User: The target is quinol monooxygenase YgiN from Cytophagales: MALSTEQAFSQPKPQLVRMAQIVVDPAQLEAYNAALKEEIDASIRLEPGVLTLYAMSEKDNPTHITILEIYADSAAYKAHIQTPHFLKYKTGTKDMVTSLKLVETVPLIPGMKIKE

The starting nanobody is: QVQLVESGGGLVQAGGSLRLSCAASGRTSRIHTIGWFRQAPGKEREIVGAINWESGSTYYADSVRGRVTISRDYAQNTVYLQMNSLKPEDTAVYYCAAGFAETEYLQLDLYEYDYWGQGTQVTVSS

Predicted structure:
């Protein structure tokens, strides 16, 4: 029996998924969080290829922040890092951040979404 | 907090060699990647190659592969770009840049870099 085109699914595009692990200077934490909020709000609103920027801090250690980043593909990521809102965040916070680690990941379940 | 100073640029004939230096100072413990970029007149700034500061792993752009070598002098906080078999199309201002992010993979996009040197001119005459 031949498969019809209606029964074949396109493979999900490979999303770019990674974590940013950030340590922030405690004296600048409030300013950092404000800059991060502005950047994330703009990114989600303006960039269809930014699927999530989910920022969280350790419960008892608020200077330690993890951001789950999901982009539709690598082209979406490359567009994101050239936006005015990203560049404002990156240049404005570079001296507030005491360390930054980027953990590259392989999605275990391609196309997974954060449910509303 | 990090300063980068390039040196070693100049005029060289096609087929010649040149060694560029990038001296880092300040809070150099924040450096995880050094990248070399170049910008020819009327063109966008493009990567030439990069080196992971700790591991010494390197990347080279296809346009220069086999003709350049990036090395580091960890004790002197200096990275070198050795360029051989130079062509007129290698004429550009060469920049070094430092990346703050710790990552397992070299960052290749100029927008991922945090600190930039002033640039040094390389001119290759035919």
């Amino acid at each position: 029996m031949a498969l019809s085109t209606e029964q074949a699914f396109s493979q999900p595009k490979p999303q770019l998924v990674r974590m940013a692990q950030i340590v922030v200077d405690p004296a600048q934490l409030e300013a950092y969080n404000a800059a991060l909020k502005e950047e994330i709000d703009a990114s989600i609103r303006l960039e269809p290829g930014v699927l999530t920027l989910y920022a969280m801090s350790e419960k008892d250690n608020p200077t330690h922040i993890t951001i789950l980043e999901i982009y539709a593909d690598s082209a979406a990521y490359k567009a994101h890092i050239q936006t005015p809102h990203f560049l404002k965040y990156k240049t404005g916070t570079k001296d507030m951040v005491t360390s930054l680690k980027l953990v590259e990941t392989v999605p275990l379940i391609p196309g997974m979404k954060i449910k509303e | 907090q990090v300063q980068l100073v390039e040196s070693g640029g100049g005029l060289v004939q096609a087929g010649g060699s040149l060694r560029l230096s990038c001296a880092a100072s300040g809070r150099t413990s924040r450096i995880h990647t050094i990248g070399w970029f170049r910008q020819a007149p009327g063109k966008e700034r493009e990567i030439v190659g990069a080196i992971n500061w700790e591991s010494g792993s390197t990347y080279y752009a296809d346009s220069v592969r086999g003709r350049v070598t990036i090395s580091r002098d960890y004790a002197q906080n200096t990275v070198y770009l050795q360029m051989n078999s130079l062509k007129p199309e290698d004429t550009a201002v060469y920049y070094c840049a430092a990346g703050f992010a710790e990552t397992e993979y070299l960052q290749l996009d100029l927008y991922e870099y945090d600190y930039w040197g002033q640039g040094t001119q390389v001119t290759v005459s035919s």

How does it sit, numbering each chain sequentially rather than by antibody convention?

Model: All structures and binding effects here are computed, so experiments could disagree. CDR3 supplies most contacts. Binder E102 pairs backbones with target strand residues L100 and L102, while binder Y111, E112 and D114 meet the target's helices. In CDR1, R30 forms a salt bridge with target D95.

User: Would binder mutations F100Y and A101L be worth keeping?

Model: No, predicted binding declines sharply. Binder Y100 trades target T98 and S99 for K94, while binder L101 touches the same leucines as alanine did. The larger side chains may fit poorly against the strand.

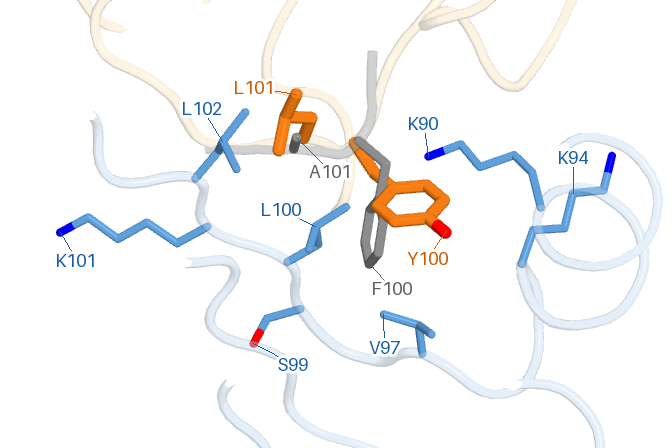
F100Y and A101L near target K94, V97, L100 and L102, with old side chains gray, new ones orange and target residues blue. Throughout, dashed lines are the polar contacts of just the one model drawn; the description keeps to bonds found in a majority of the models.

User: How does binding shift, if at all, with E112D and D114N?

Model: It shifts downward in the prediction. Binder position 114 loses its salt bridge to target K90 and its hydrogen bond to K94. The nanobody moves, and its shorter D112 takes over target K90, abandoning Y77 and I81. That replacement bridge apparently cannot cover the losses.

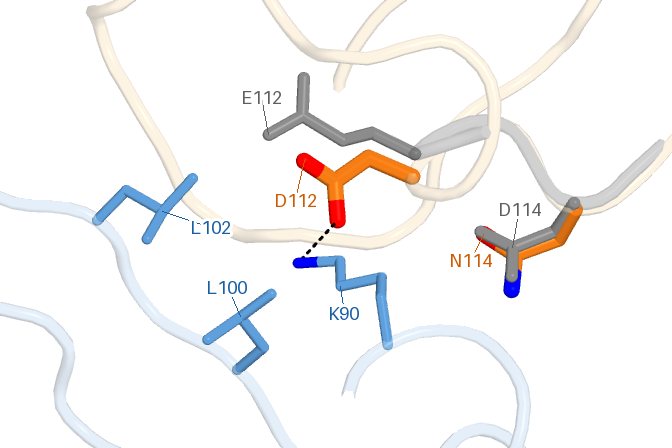
E112D and D114N near target K90, with the old binder overlaid on the new pose.

User: Report the expected outcome of A101S, Y105T and D109M against the incumbent, the best design so far.

Model: Likely much impaired. The original residues touch target L100, L102, E104 and I81. The mutant cannot be placed reliably, so its contacts offer no explanation.

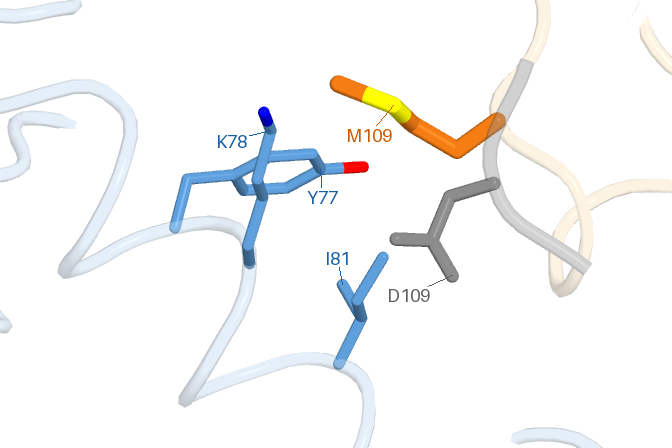
D109M near target Y77, K78 and I81.

User: True or false: Y105L, D114N and Y115F strengthen binding.

Model: False; predicted binding gets far weaker, with no dependable pose. Neutral asparagine cannot preserve binder D114's salt bridge to target K90, which may contribute, though the tyrosines against target E104 and K94 change too.

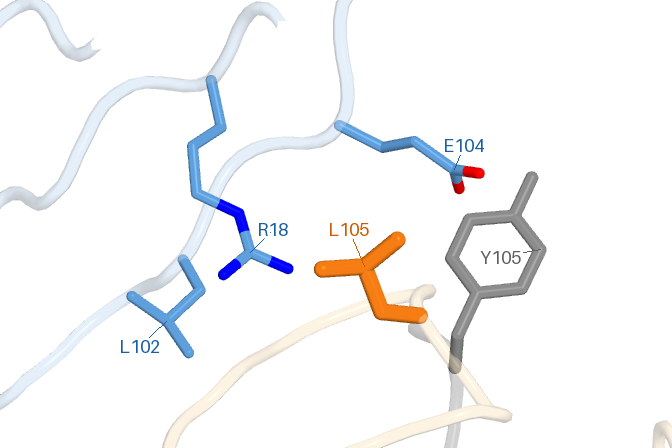
Y105L near target R18, L102 and E104.

User: Up, down or flat: how do A101S and E112V affect binding?

Model: Down, as modelled. Binder S101 keeps target L100 but loses L102, and valine gives up the hydrogen bond to target Y77. The pose moves and binder E102 loses one backbone pairing, which new bonds elsewhere seem unable to offset.

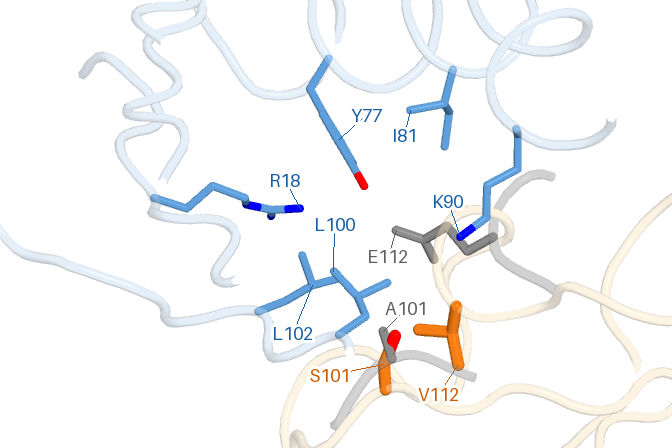
E112V and A101S near target Y77, I81, L100 and L102.

User: If Y111P and E112Y were adopted, would they be worth keeping?

Model: Yes, predicted binding improves, making this the incumbent. Binder P111 retains target I81 and L87 and exchanges Q82 for F86. Binder Y112 lies against target F86, K90 and L102, while binder D109 takes over the hydrogen bond to target Y77. Together, the two rings may cover this largely hydrophobic surface better.

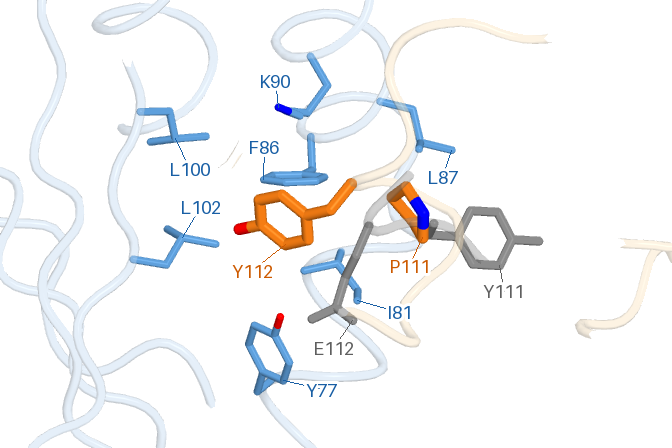
E112Y and Y111P near target I81, F86, L87, K90 and L102.

User: Which way does binding shift with R30D, E102T and D109L?

Model: Steeply downward, by prediction, and the placement becomes uncertain. Leucine cannot reproduce binder D109's hydrogen bond to target Y77 or its salt bridge to K78. Aspartate is also a poor substitute for binder R30 as a partner for target V97's backbone.

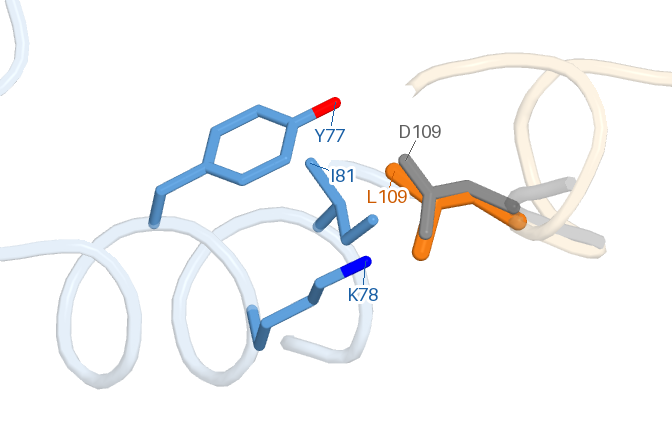
D109L near target Y77, K78 and I81, overlaid on the incumbent's pose.

User: What is expected of N52L and Q107M relative to the incumbent?

Model: Binding is likely much impaired. Binder position 52 has no lasting contact either way, and 107 loses only a glancing touch on target L102. Elsewhere, contacts from binder D109 to target Y77 and from binder Y112 to target F86 and K90 disappear, suggesting an indirect effect on loop shape.

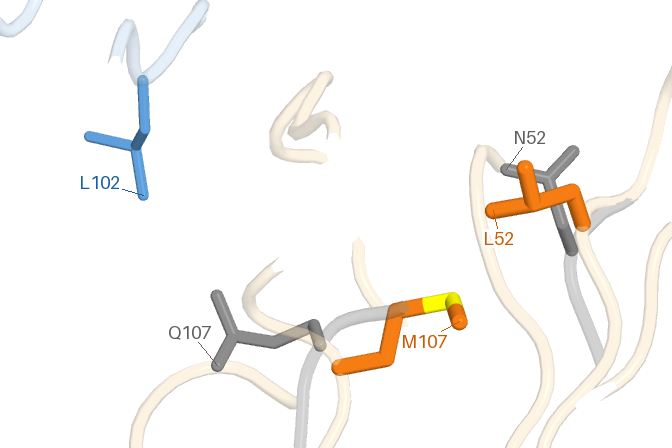
Q107M and N52L, shown with target L102.

User: True or false: T103N and Y105R strengthen binding.

Model: False; predicted binding is essentially unchanged, so the incumbent stays. Binder N103 still rests on target L102, while R105 gives up the tyrosine's hydrogen bond to target E104. That bond may be dispensable.

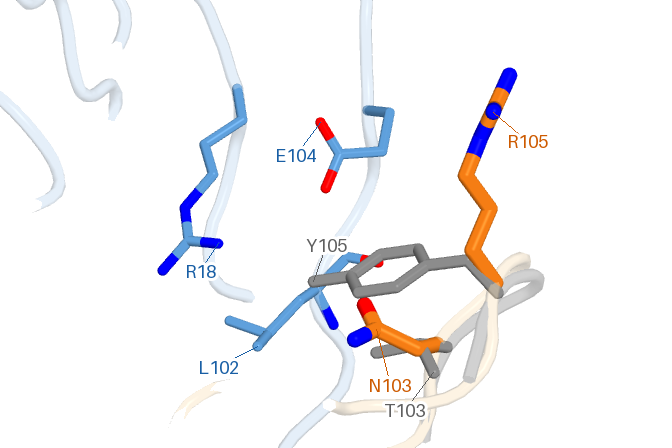
Y105R and T103N near target L102 and E104.

User: Up, down or flat for Y105Q, P111L and Y112W?

Model: Far down, as computed. Binder W112 keeps the tyrosine's partners, but binder L111 loses target F86 and Q105 only grazes target E104. Binder D109's bond to target Y77 also goes. Extra bulk may unseat the loop.

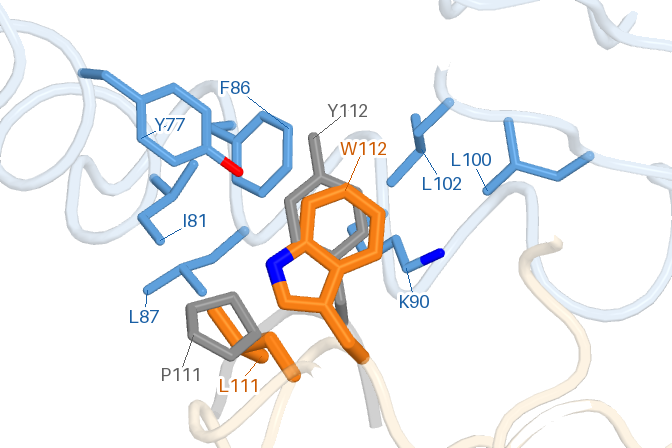
Y112W and P111L near target I81, F86, L87 and K90.

User: Would F100E and Y105H be worth adopting?

Model: Not especially; predicted binding barely changes, and neither is kept. Binder H105 preserves the hydrogen bond to target E104. Binder E100 loses target V97 and only brushes L100, suggesting that the phenylalanine's packing is not essential.

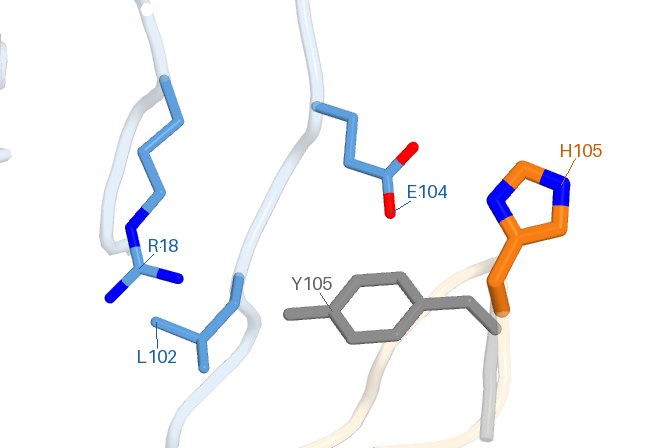
Y105H near target R18, L102 and E104.

User: Can you tell me how binding shifts with E102V and D109W?

Model: It is predicted to fall sharply, with no trustworthy pose. Binder E102 pairs through its backbone, which valine could in principle do too. Bulky tryptophan in place of binder D109's polar links to target Y77 and K78 is a plausible cause, though unproven.

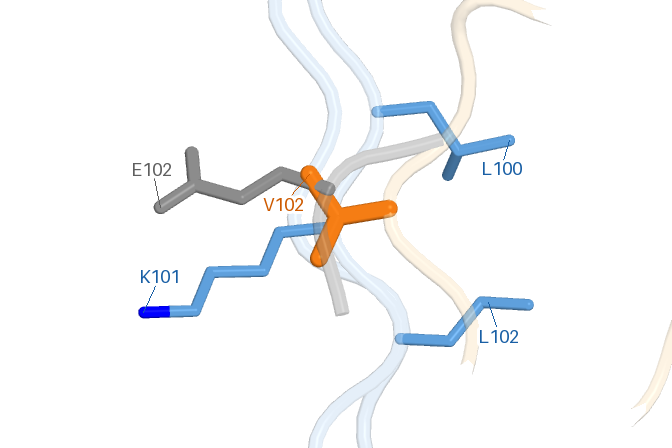
E102V near target L100, K101 and L102.

User: Report the expected outcome of T103D, Y112R and Y115L.

Model: Likely far weaker than the incumbent, and the mutant's position is unresolved. Two residues touching hydrophobic target L102 become charged, and leucine cannot supply binder Y115's hydrogen bond to target D95. Any of these could hurt.

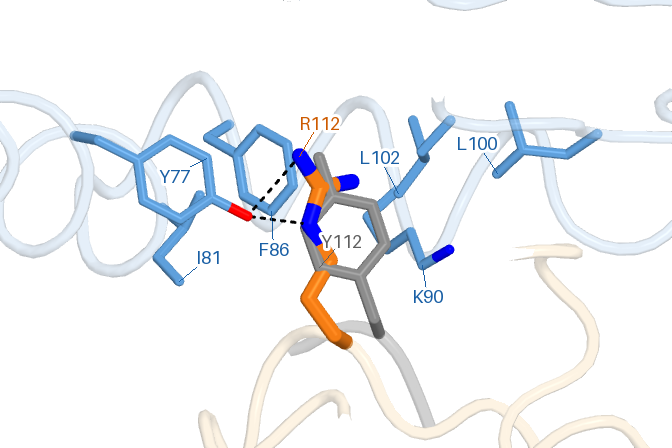
Y112R near target F86, K90 and L102.

User: True or false: E102T, D109A and Y112F improve binding.

Model: False; modelled binding weakens. Binder T102 preserves the strand pairing, and F112 keeps the ring's packing while adding target L100. Binder A109, however, loses the bonds to target Y77 and K78, which seems the likeliest cost.

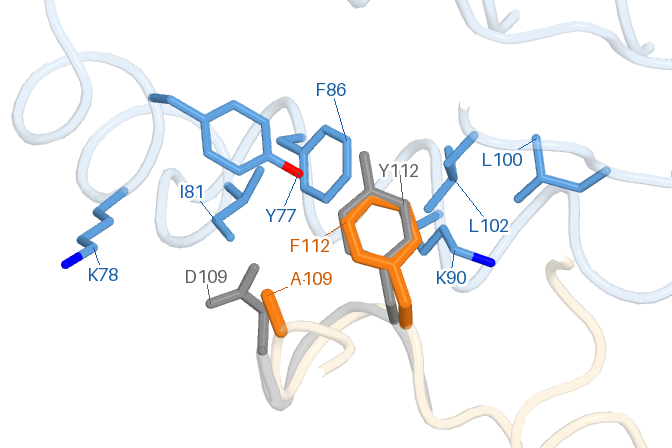
Y112F and D109A near target Y77, K78, F86 and L100.

User: Up, down or flat with Y105K and Y112E?

Model: Up, by prediction, and this mutant becomes the incumbent. Binder K105 touches target E104 without the former hydrogen bond, and their opposite charges may help. Binder E112 gives up the aromatic packing, touches target I81 and replaces binder D109 in bonding to target Y77. Neither mutation can be credited alone.

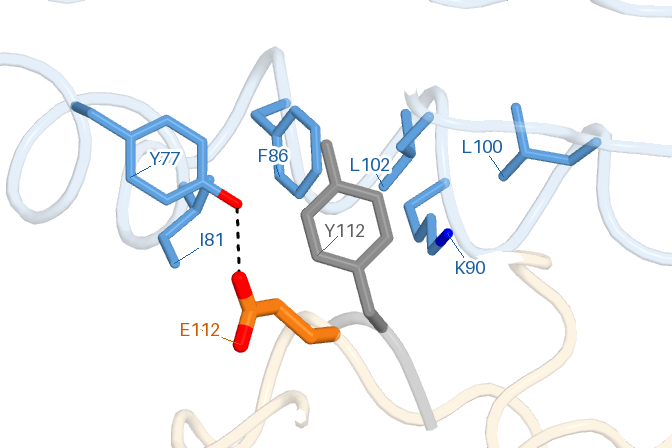
Y112E near target Y77, I81 and F86.

User: Would H32Y, Q107M and E112Y be worth keeping?

Model: Yes, computed binding improves, and all three carry forward. Binder Y112 meets target F86, K90, L100 and L102 and hydrogen-bonds to target R18, while binder D109 regains target Y77. Binder position 32 still makes no stable contact, and 107 still only skims target L102. The contacts point to Y112, but indirect help from the others remains possible.

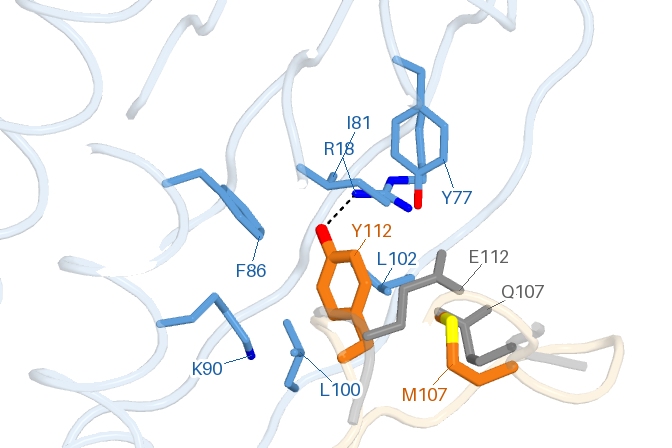
E112Y and Q107M near target R18, F86, K90, L100 and L102.

User: How does binding shift with R30S, D109N and D114T?

Model: Far downward in the prediction, leaving no credible pose. Removing both acids rules out their salt bridges to target K78 and K90, and serine may be too short to reach target V97's backbone.

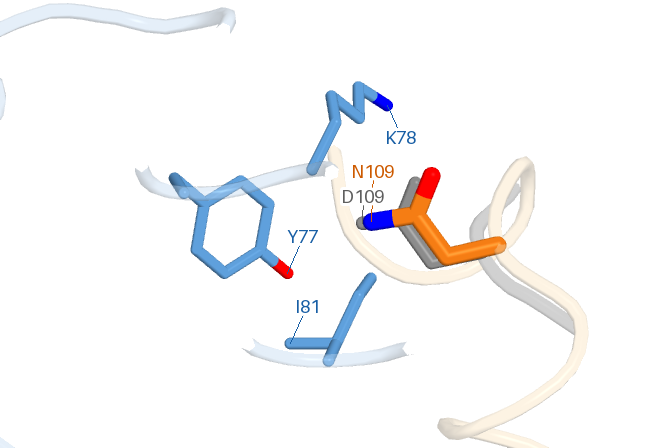
D109N near target Y77, K78 and I81, overlaid on the incumbent's pose.

User: Give the expected outcome of R30Y and Y112S against the incumbent.

Model: Likely greatly impaired, with no reliable placement. Serine probably leaves bare the surface that binder Y112 covers, and the arginine that bonds to target V97 is gone as well.

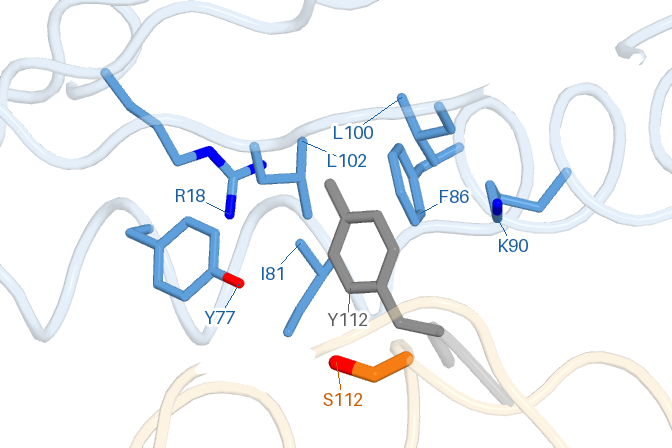
Y112S near target R18, F86, K90 and L102, overlaid on the incumbent's pose.

User: Which design is best overall?

Model: The incumbent carrying H32Y, Y105K, Q107M, Y111P and E112Y. It is predicted to bind far better than the start, with a confidently modelled interface.

Its sequence is: QVQLVESGGGLVQAGGSLRLSCAASGRTSRIYTIGWFRQAPGKEREIVGAINWESGSTYYADSVRGRVTISRDYAQNTVYLQMNSLKPEDTAVYYCAAGFAETEKLMLDLPYYDYWGQGTQVTVSS

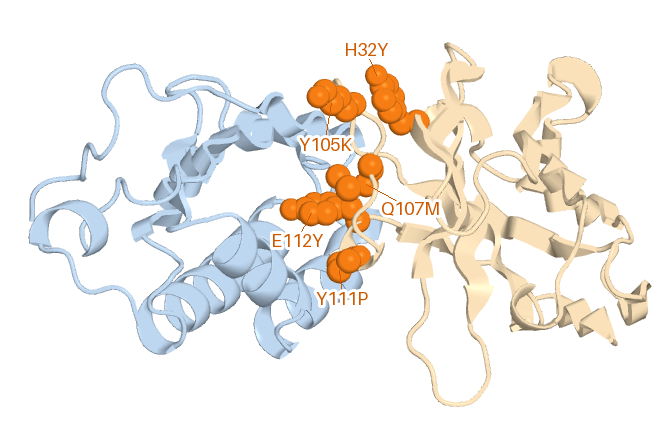
The final complex, with the target pale blue, the binder pale orange and side chains that differ from the start as orange spheres.

User: What does this target want from a binder?

Model: The predictions favor a CDR3 that joins the target's strand to its helices. Along the strand, they favor a small binder A101 and backbone pairing from binder position 102 to target L100 and L102. At the helices, they favor compact P111 against target I81, F86 and L87, beside a Y112 spanning target F86, K90 and the strand leucines. Glutamate is also workable at 112, bonding to target Y77 instead.

Around this patch, the favored polar links are binder D109 to target Y77 and K78, binder D114 to target K90 and K94, binder Y115 to target D95, and binder R30 to target V97's backbone. Binder positions 100 and 105 appear more forgiving.

The predictions discourage removing the acids at binder positions 109 and 114, replacing R30 or A101, enlarging 111 and 112 together, or putting a short side chain at 112. Every mutant combines mutations, so these preferences for single positions remain inferences.